# Shaping a minibinder for 3-hydroxyacyl-CoA dehydrogenase

The target is 3-hydroxyacyl-CoA dehydrogenase from Micrococcales.

Target sequence: MTNSSAAQRSSGNGPEPRGRPARCGAPDADSDFTYIRTSASELPDPERLLINLTRSVIEVLHGARDLEQLARWISEDVYQKLLMQTSIAARARMLKRQHPALPVVRIGRVHMQTPVDDVCEAVVMVQAGKARARAVAIRLEGIDRRWRATSIGVL

Starting binder sequence: MNRLARIFLRLARFFASRSHRRFIRSVLRDLRDALSNDDEDEEVEELVEAVFRILDRSRRRRRRR

Structure prediction before any mutation:
């Protein structure tokens, strides 16, 4: 189902930088540029996002979801890694003469910890179709009043 | 090596030394149950404890007095 209504898009993240500075808080020392870090206590409970991201990642890897649908929730590094993994998976399916299919994805328990104020680290139990149960590790960081996944790994 | 032990090591690498032991153990417990064909998990628990004990000593910079 294609749905364009959820895209409150604006050309704000387009090619036109309107550069407005005033980053208030202390910058993250590990960043080349500073985003505003947001405490986990100021953000919604991430559990629903973790479940949806996990399902979406599995669907992307199976060819049943467009990776671009996740772009606003993941870092550039995660996006590029998933793009490569998706391409590899698509090639493997072609060699096996398999079609993309929407797997039945069952989400199990979500394990979470908050190692520092603006980070949620989680492992989500998951099973796709008849495959063996797996775990997906996700690191979320609070940036610009949103959770964003800066690491995702299927274990 | 035990499949669960391999997953533990990948978890430890993914989350580094910031993980609490309780968090890792809860994940391993669920994975053990889900894998269900298992492998003795008490050895894995001992491995987990040993590794975190070593990492805690190294990472906390446990200054000798």
């Amino acid at each position: 189902m294609t749905n364009s209504s959820a895209a409150q898009r604006s050309s704000g993240n387009g090619p036109e930088p309107r550069g407005r500075p005033a980053r208030c808080g202390a910058p993250d020392a590990d960043s080349d540029f500073t985003y505003i870090r947001t405490s986990a206590s100021e953000l919604p409970d991430p559990e629903r996002l973790l479940i949806n991201l996990t399902r979406s990642v599995i669907e992307v890897l199976h060819g049943a979801r467009d990776l671009e649908q996740l772009a606003r929730w993941i870092s550039e590094d995660v996006y590029q890694k998933l793009l490569m993994q998706t391409s590899i998976a698509a090639r493997a399916r072609m060699l096996k003469r398999q079609h993309p299919a929407l797997p039945v994805v069952r989400i199990g328990r979500v394990h979470m910890q908050t190692p520092v104020d603006d980070v949620c680290e989680a492992v989500v139990m998951v099973q796709a179709g008849k495959a063996r149960a797996r775990a997906v590790a996700i690191r979320l960081e609070g940036i610009d009043r949103r959770w964003r996944a800066t690491s995702i790994g299927v274990l | 090596m035990n499949r669960l032990a391999r997953i533990f090591l990948r978890l430890a690498r993914f989350f580094a030394s910031r993980s609490h032991r309780r968090f890792i153990r809860s994940v391993l417990r669920d994975l053990r149950d889900a894998l269900s064909n298992d492998d003795e998990d008490e050895e894995v628990e001992e491995l987990v404890e040993a590794v975190f004990r070593i990492l805690d000593r190294s990472r906390r910079r446990r200054r000798r007095r």

Every structure and outcome here is a computational prediction, with no experiment to confirm it.

## The two helices and their connecting loop

Q: The first design makes the substitutions R3→I and F23→Y in the starting binder, our initial reference. R3, in helix 1, lies against the target's like-charged R132, while F23, in helix 2, covers target H111, M112, Q113, A122 and V123. Does the pair raise, lower or preserve predicted binding?

A: It preserves it, and the reference stays. I3 has no lasting target contact, and Y23 keeps target H111, M112 and Q113 but leaves A122 and V123. Relief of charge repulsion may offset poorer packing, though this design cannot separate the two.

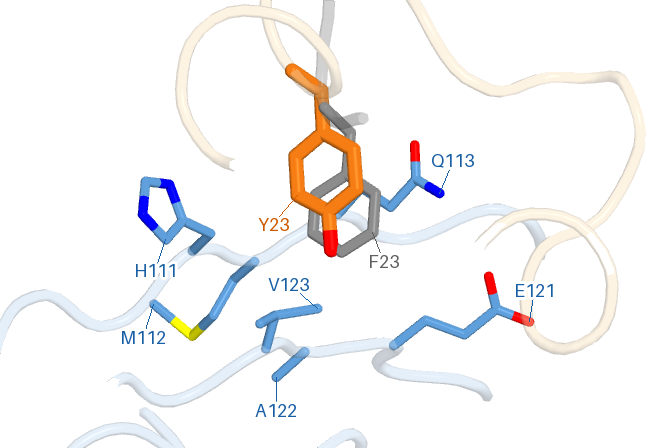
F23→Y, with the old side chain in gray, the new one in orange, and target residues including H111, Q113 and V123 in blue. Each close-up shows one of several predicted models, with close polar atoms joined by dashes; the description keeps to bonds found in a majority of the models.

Q: We need a binder at least as good as the reference. Binder D30, in helix 2, forms a salt bridge with target R109, hydrogen-bonds to H111 and touches M125. Does D30→F clear that bar?

A: Yes, it is predicted to match the reference, though it is not carried forward. F30 rests on the same target residues without the polar bonds. Binder H20 gains a hydrogen bond to target E121, while those from binder R10 and H20 to target V154 and Q113 disappear. The gains and losses plausibly cancel.

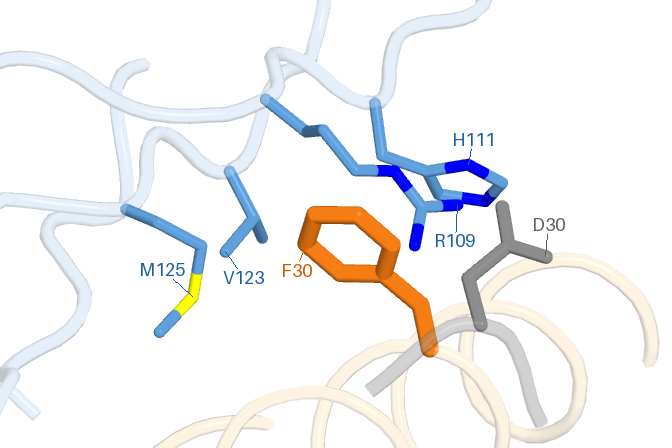
D30→F beside target R109, H111 and M125, with the old binder laid onto the new pose.

Q: Binder R10, in helix 1, hydrogen-bonds to the backbone of target V154 and leans on L155, while binder D30 pairs with target R109 and H111. Is the binder worse after R10→D and D30→L?

A: Yes, it is predicted to bind worse. No reliable pose emerges, so the new contacts are unknown. Aspartate is shorter than arginine and cannot donate its hydrogen bond, and leucine cannot form a salt bridge, so losing both polar anchors may be too much.

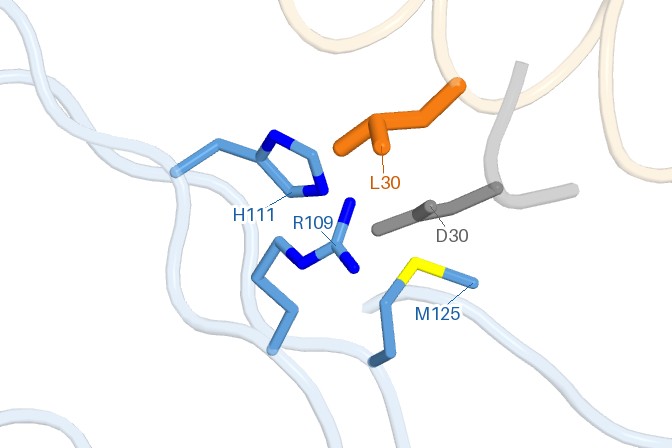
D30→L near target R109, H111 and M125, with the variant laid onto the reference pose.

Q: Binder R18, in the loop, touches target P115, and binder F23 fills the patch between target H111 and V123. If we swap in R18→V and F23→R, does the binder hold on any differently?

A: Yes, its predicted hold weakens, and its placement is too uncertain to read contacts from. Putting a charged, flexible arginine where a ring covered partly nonpolar surface is a plausible cause, but V18 may share the blame.

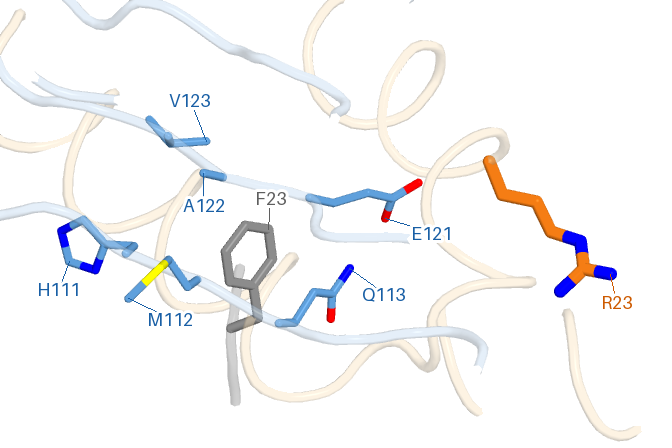
F23→R near target H111, Q113 and V123, with the variant laid onto the reference pose.

Q: Binder L11, in helix 1, sits against target L155, and binder S26, in helix 2, hydrogen-bonds to target H111. After L11→I and S26→P, does the design bind more or less avidly?

A: More avidly, the prediction suggests, and both substitutions enter the reference. I11 still meets target L155, while P26 lies against target H111 without the hydrogen bond. Proline restricts the backbone and might settle the early part of helix 2, but the contacts do not explain the gain or show which substitution supplies it.

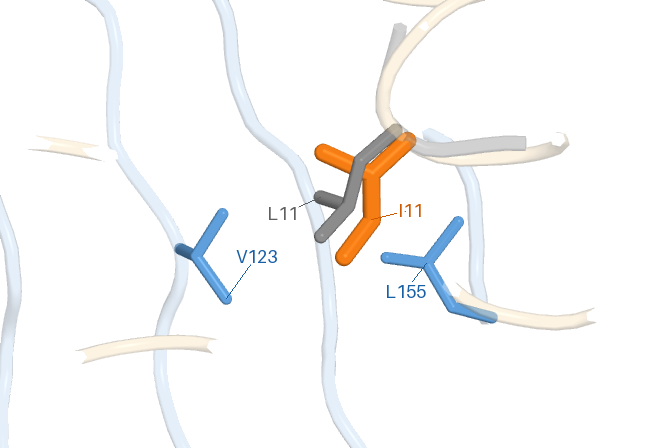
L11→I beside target V123 and L155.

## Along the target strand from R109 to Q113

Q: In the new reference, binder F23 still spans target H111, M112, Q113, A122 and V123. Does F23→Y on its own reduce affinity?

A: Yes, predicted affinity decreases. Y23 retains only target Q113, and binder H20 loses its backbone hydrogen bond to that residue. The added hydroxyl probably fits this patch poorly. The earlier tie with Y23 could reflect help from R3→I or the different residues then at binder positions 11 and 26.

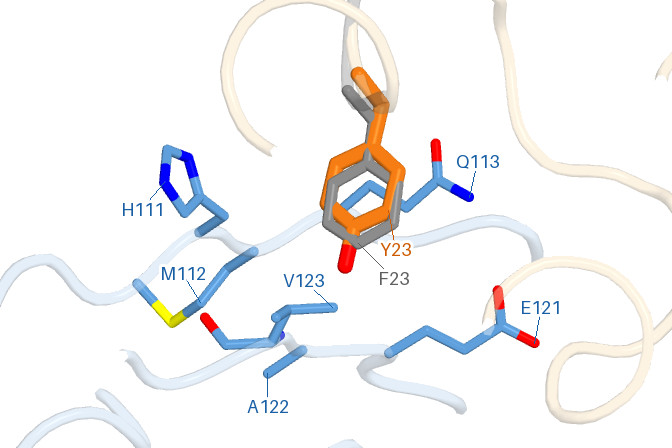
F23→Y among target H111, M112, Q113, E121, A122 and V123.

Q: Binder R10 reaches target V154 and L155, and binder D30 engages target R109, H111 and M125. Do R10→L and D30→E together raise, lower or preserve binding?

A: They lower predicted binding. L10 only grazes target L155 and makes no bond to V154. E30 keeps target H111 and M125 but loses the R109 salt bridge, a reminder that keeping a charge need not keep its geometry. The D30→F design tolerates similar losses, perhaps because it gains other contacts in return.

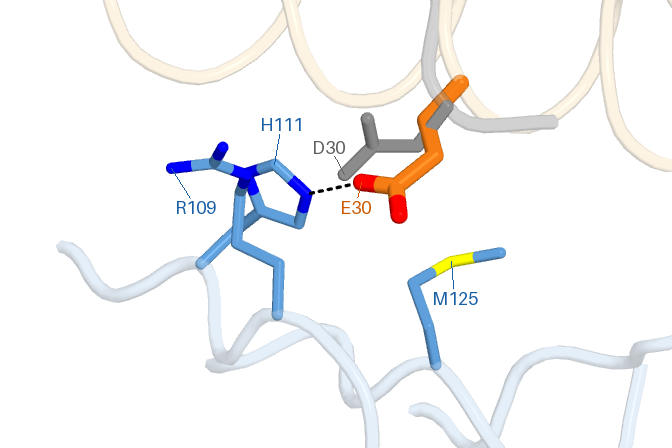
D30→E beside target R109, H111 and M125.

Q: The backbone of binder H20 hydrogen-bonds to target Q113, next to the patch under binder F23. We want something no weaker than the reference. Does a design with H20→F and F23→I qualify?

A: No, it is predicted to fall short. F20 merely brushes target Q113, and I23 reaches only target H111. Binder S19 gains a backbone hydrogen bond to target Q113 and binder F14 meets target G153, apparently without making up the difference. Isoleucine probably lacks the breadth of the ring, although either substitution could be costly.

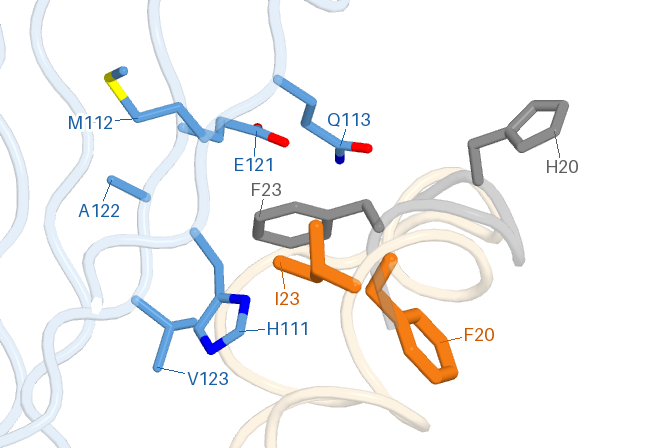
F23→I and H20→F near target H111, Q113, E121 and V123.

## Around target A137 and M125

Q: Binder F14, in helix 1, lies on target A137, I138, S151 and I152, and binder L31, in helix 2, touches target M125. Do F14→Y and L31→Y make a worse binder than the reference?

A: Yes, modelled binding is worse. Y14 keeps target A137 and reaches L155 but gives up I138, S151 and I152. Y31 spreads over target M125, R134 and A135. One or both sites may have trouble accommodating a larger, more polar side chain.

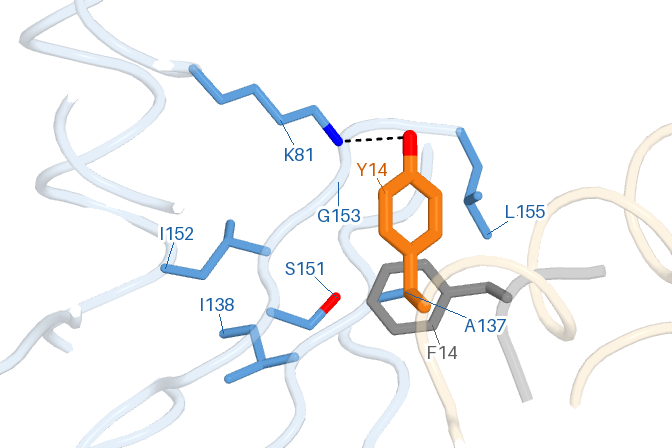
F14→Y with target residues including A137, I138, S151, I152 and L155.

Q: Suppose we swap in F14→I alone, removing the ring that rests on target A137, I138, S151 and I152. Does the binder's hold change?

A: Yes, it is predicted to hold on better, and this design becomes the reference. I14 contacts target A137 and G153, and its backbone hydrogen-bonds to S151. Its binder neighbour F15 gains contact with target A122, I138 and R139. The smaller side chain likely lets this part of helix 1 settle more snugly on the target's strands.

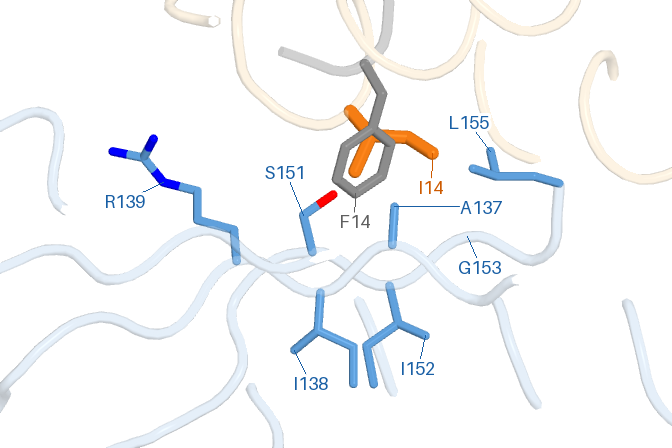
F14→I with target residues including A137, R139, S151 and G153.

## Helix 2 and the target loop at R132

Q: Binder L35, in helix 2, only skims target R132. After L35→W, does the design bind more or less avidly?

A: Less avidly, by prediction. W35 lies against target R132 and hydrogen-bonds to the backbone of A133, but the binder shifts and its A34 loses contact with target A133. The bulky indole may make its own contacts at the expense of the overall fit.

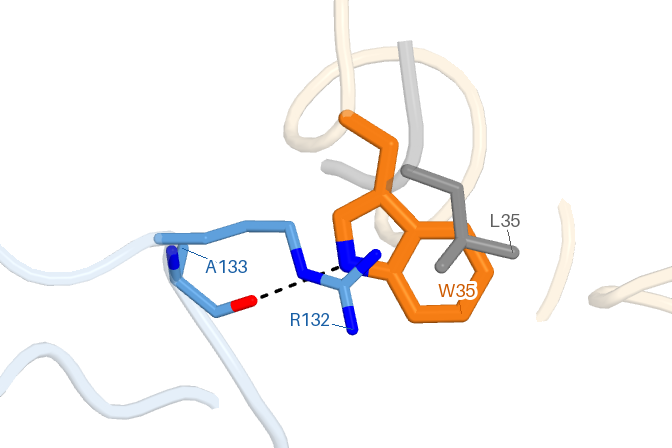
L35→W beside target R132 and A133.

Q: Binder L31 touches target M125, while N37, in a binder loop, has no stable target contact. Do L31→I and N37→E reduce affinity?

A: No, predicted affinity increases, and both are carried into the reference. I31 touches target A135 as well as M125, and E37 still has no lasting partner. Binder I14 gains packing against target S151, while binder F15 leaves target I138. Isoleucine's branching may suit this nonpolar patch, though an indirect effect of E37 is possible.

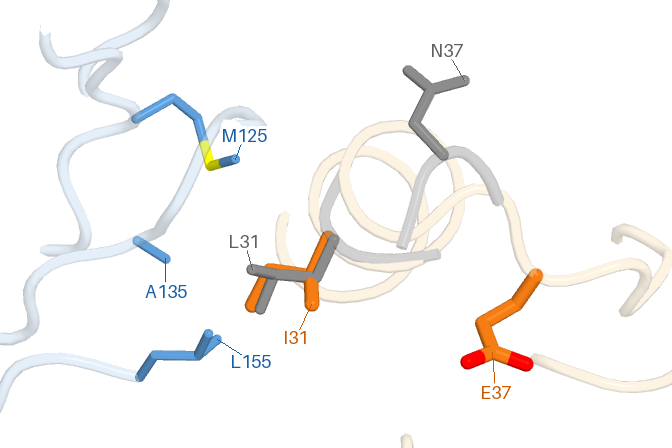
L31→I and N37→E, shown with target M125, A135 and L155.

Q: Binder H20 bonds through its backbone to target Q113, and binder L35 hardly reaches target R132. Does combining H20→S with L35→W raise, lower or preserve binding?

A: It lowers computed binding. S20 loses the hydrogen bond and keeps only a faint contact with target Q113, while W35 presses on target R132. A looser loop and extra bulk at position 35 could both contribute.

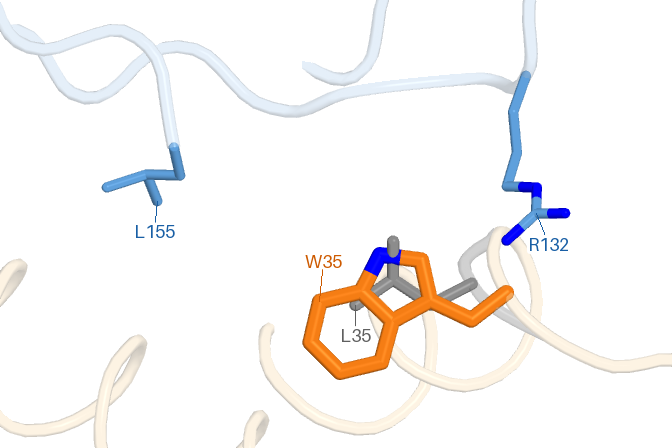
L35→W near target R132 and L155.

Q: Binder I31 sits on target M125 and A135, and binder L35 grazes target R132. If the bar is matching the reference, does I31→L with L35→W clear it?

A: No, it is predicted to fall far short. L31 keeps target M125 but loses A135. W35 meets target R132 and bonds to the A133 backbone, while binder A34 comes away from target A133. Weakened packing at neighbouring turns of the helix may explain the large drop.

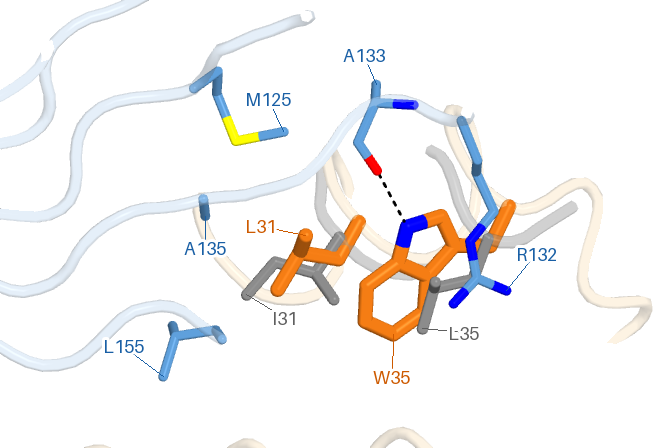
I31→L and L35→W with target M125, R132, A133, A135 and L155.

Q: In this reference, binder R18 has no persistent target contact, and binder L35 just brushes target R132. Is the binder worse after R18→T and L35→W?

A: Yes, it is expected to bind worse. T18 finds no steady partner either. W35 touches target R132 and L155 and bonds to the A133 backbone, but binder I14 and A34 lose their packing on target S151 and A133, respectively. Tryptophan is the likelier cause, although T18 cannot be cleared.

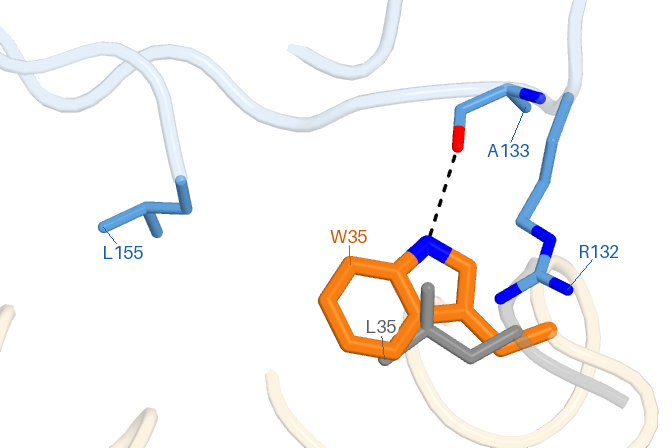
L35→W among target R132, A133 and L155.

Q: Now take L35→W alone in the reference carrying I31 and E37, where the leucine makes only glancing contact with target R132. Does it reduce affinity?

A: Yes, predicted affinity decreases. W35 rests on target R132 and binder F15 regains target I138, so the contacts do not explain the loss. The much larger drop when I31→L is added suggests that isoleucine at 31 matters, at least alongside W35.

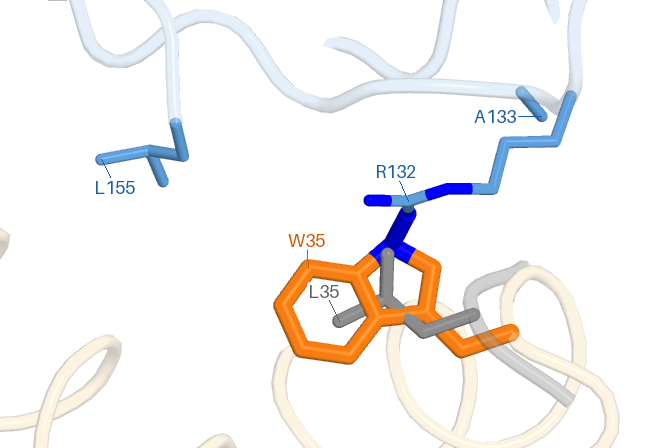
L35→W shown with target R132, A133 and L155.

## The whole interface

The best design carries L11→I, F14→I, S26→P, L31→I and N37→E. It is predicted to bind far better than the starting binder, with a confidently modelled interface.

Final binder sequence: MNRLARIFLRIARIFASRSHRRFIRPVLRDIRDALSEDDEDEEVEELVEAVFRILDRSRRRRRRR

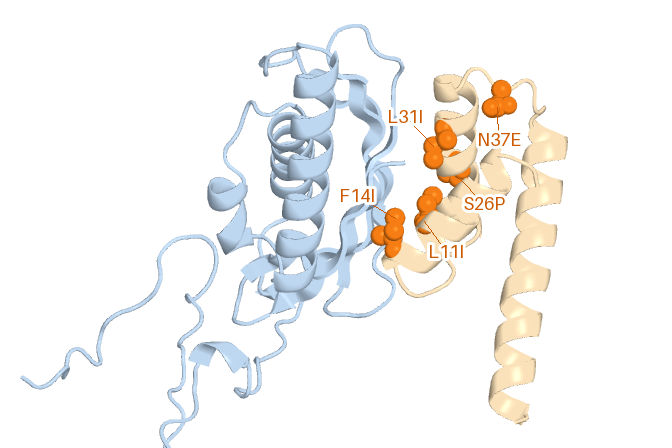
The final complex, with the target in pale blue, the binder in pale orange, and side chains that differ from the start as orange spheres.

The predictions favor a binder that lays well-fitted nonpolar side chains across the target's strands. Binder position 23 does best with phenylalanine, spanning target H111 to Q113, A122 and V123, with binder V27 alongside. Position 14 prefers isoleucine to phenylalanine against target A137, S151 and G153, next to binder F15 on target E121, A122, A137 and R139. Isoleucine also appears preferable to leucine at 31, over target M125 and A135, while the small binder A34 meets target A133. Binder I11 and P26 are favored as a pair, and E37 is supported only together with I31.

Polar contacts border this core: binder R10 bonds to the backbone of target V154, binder S19 and H20 to target Q113, and binder D30 to target R109 and H111. Phenylalanine is also tolerated at 30 in the starting binder.

The predictions argue against tryptophan at 35 and tyrosine at 23. On the weaker evidence of paired substitutions, they also disfavor arginine or isoleucine at 23, tyrosines at 14 and 31 together, replacing H20, and changing R10 and D30 at once.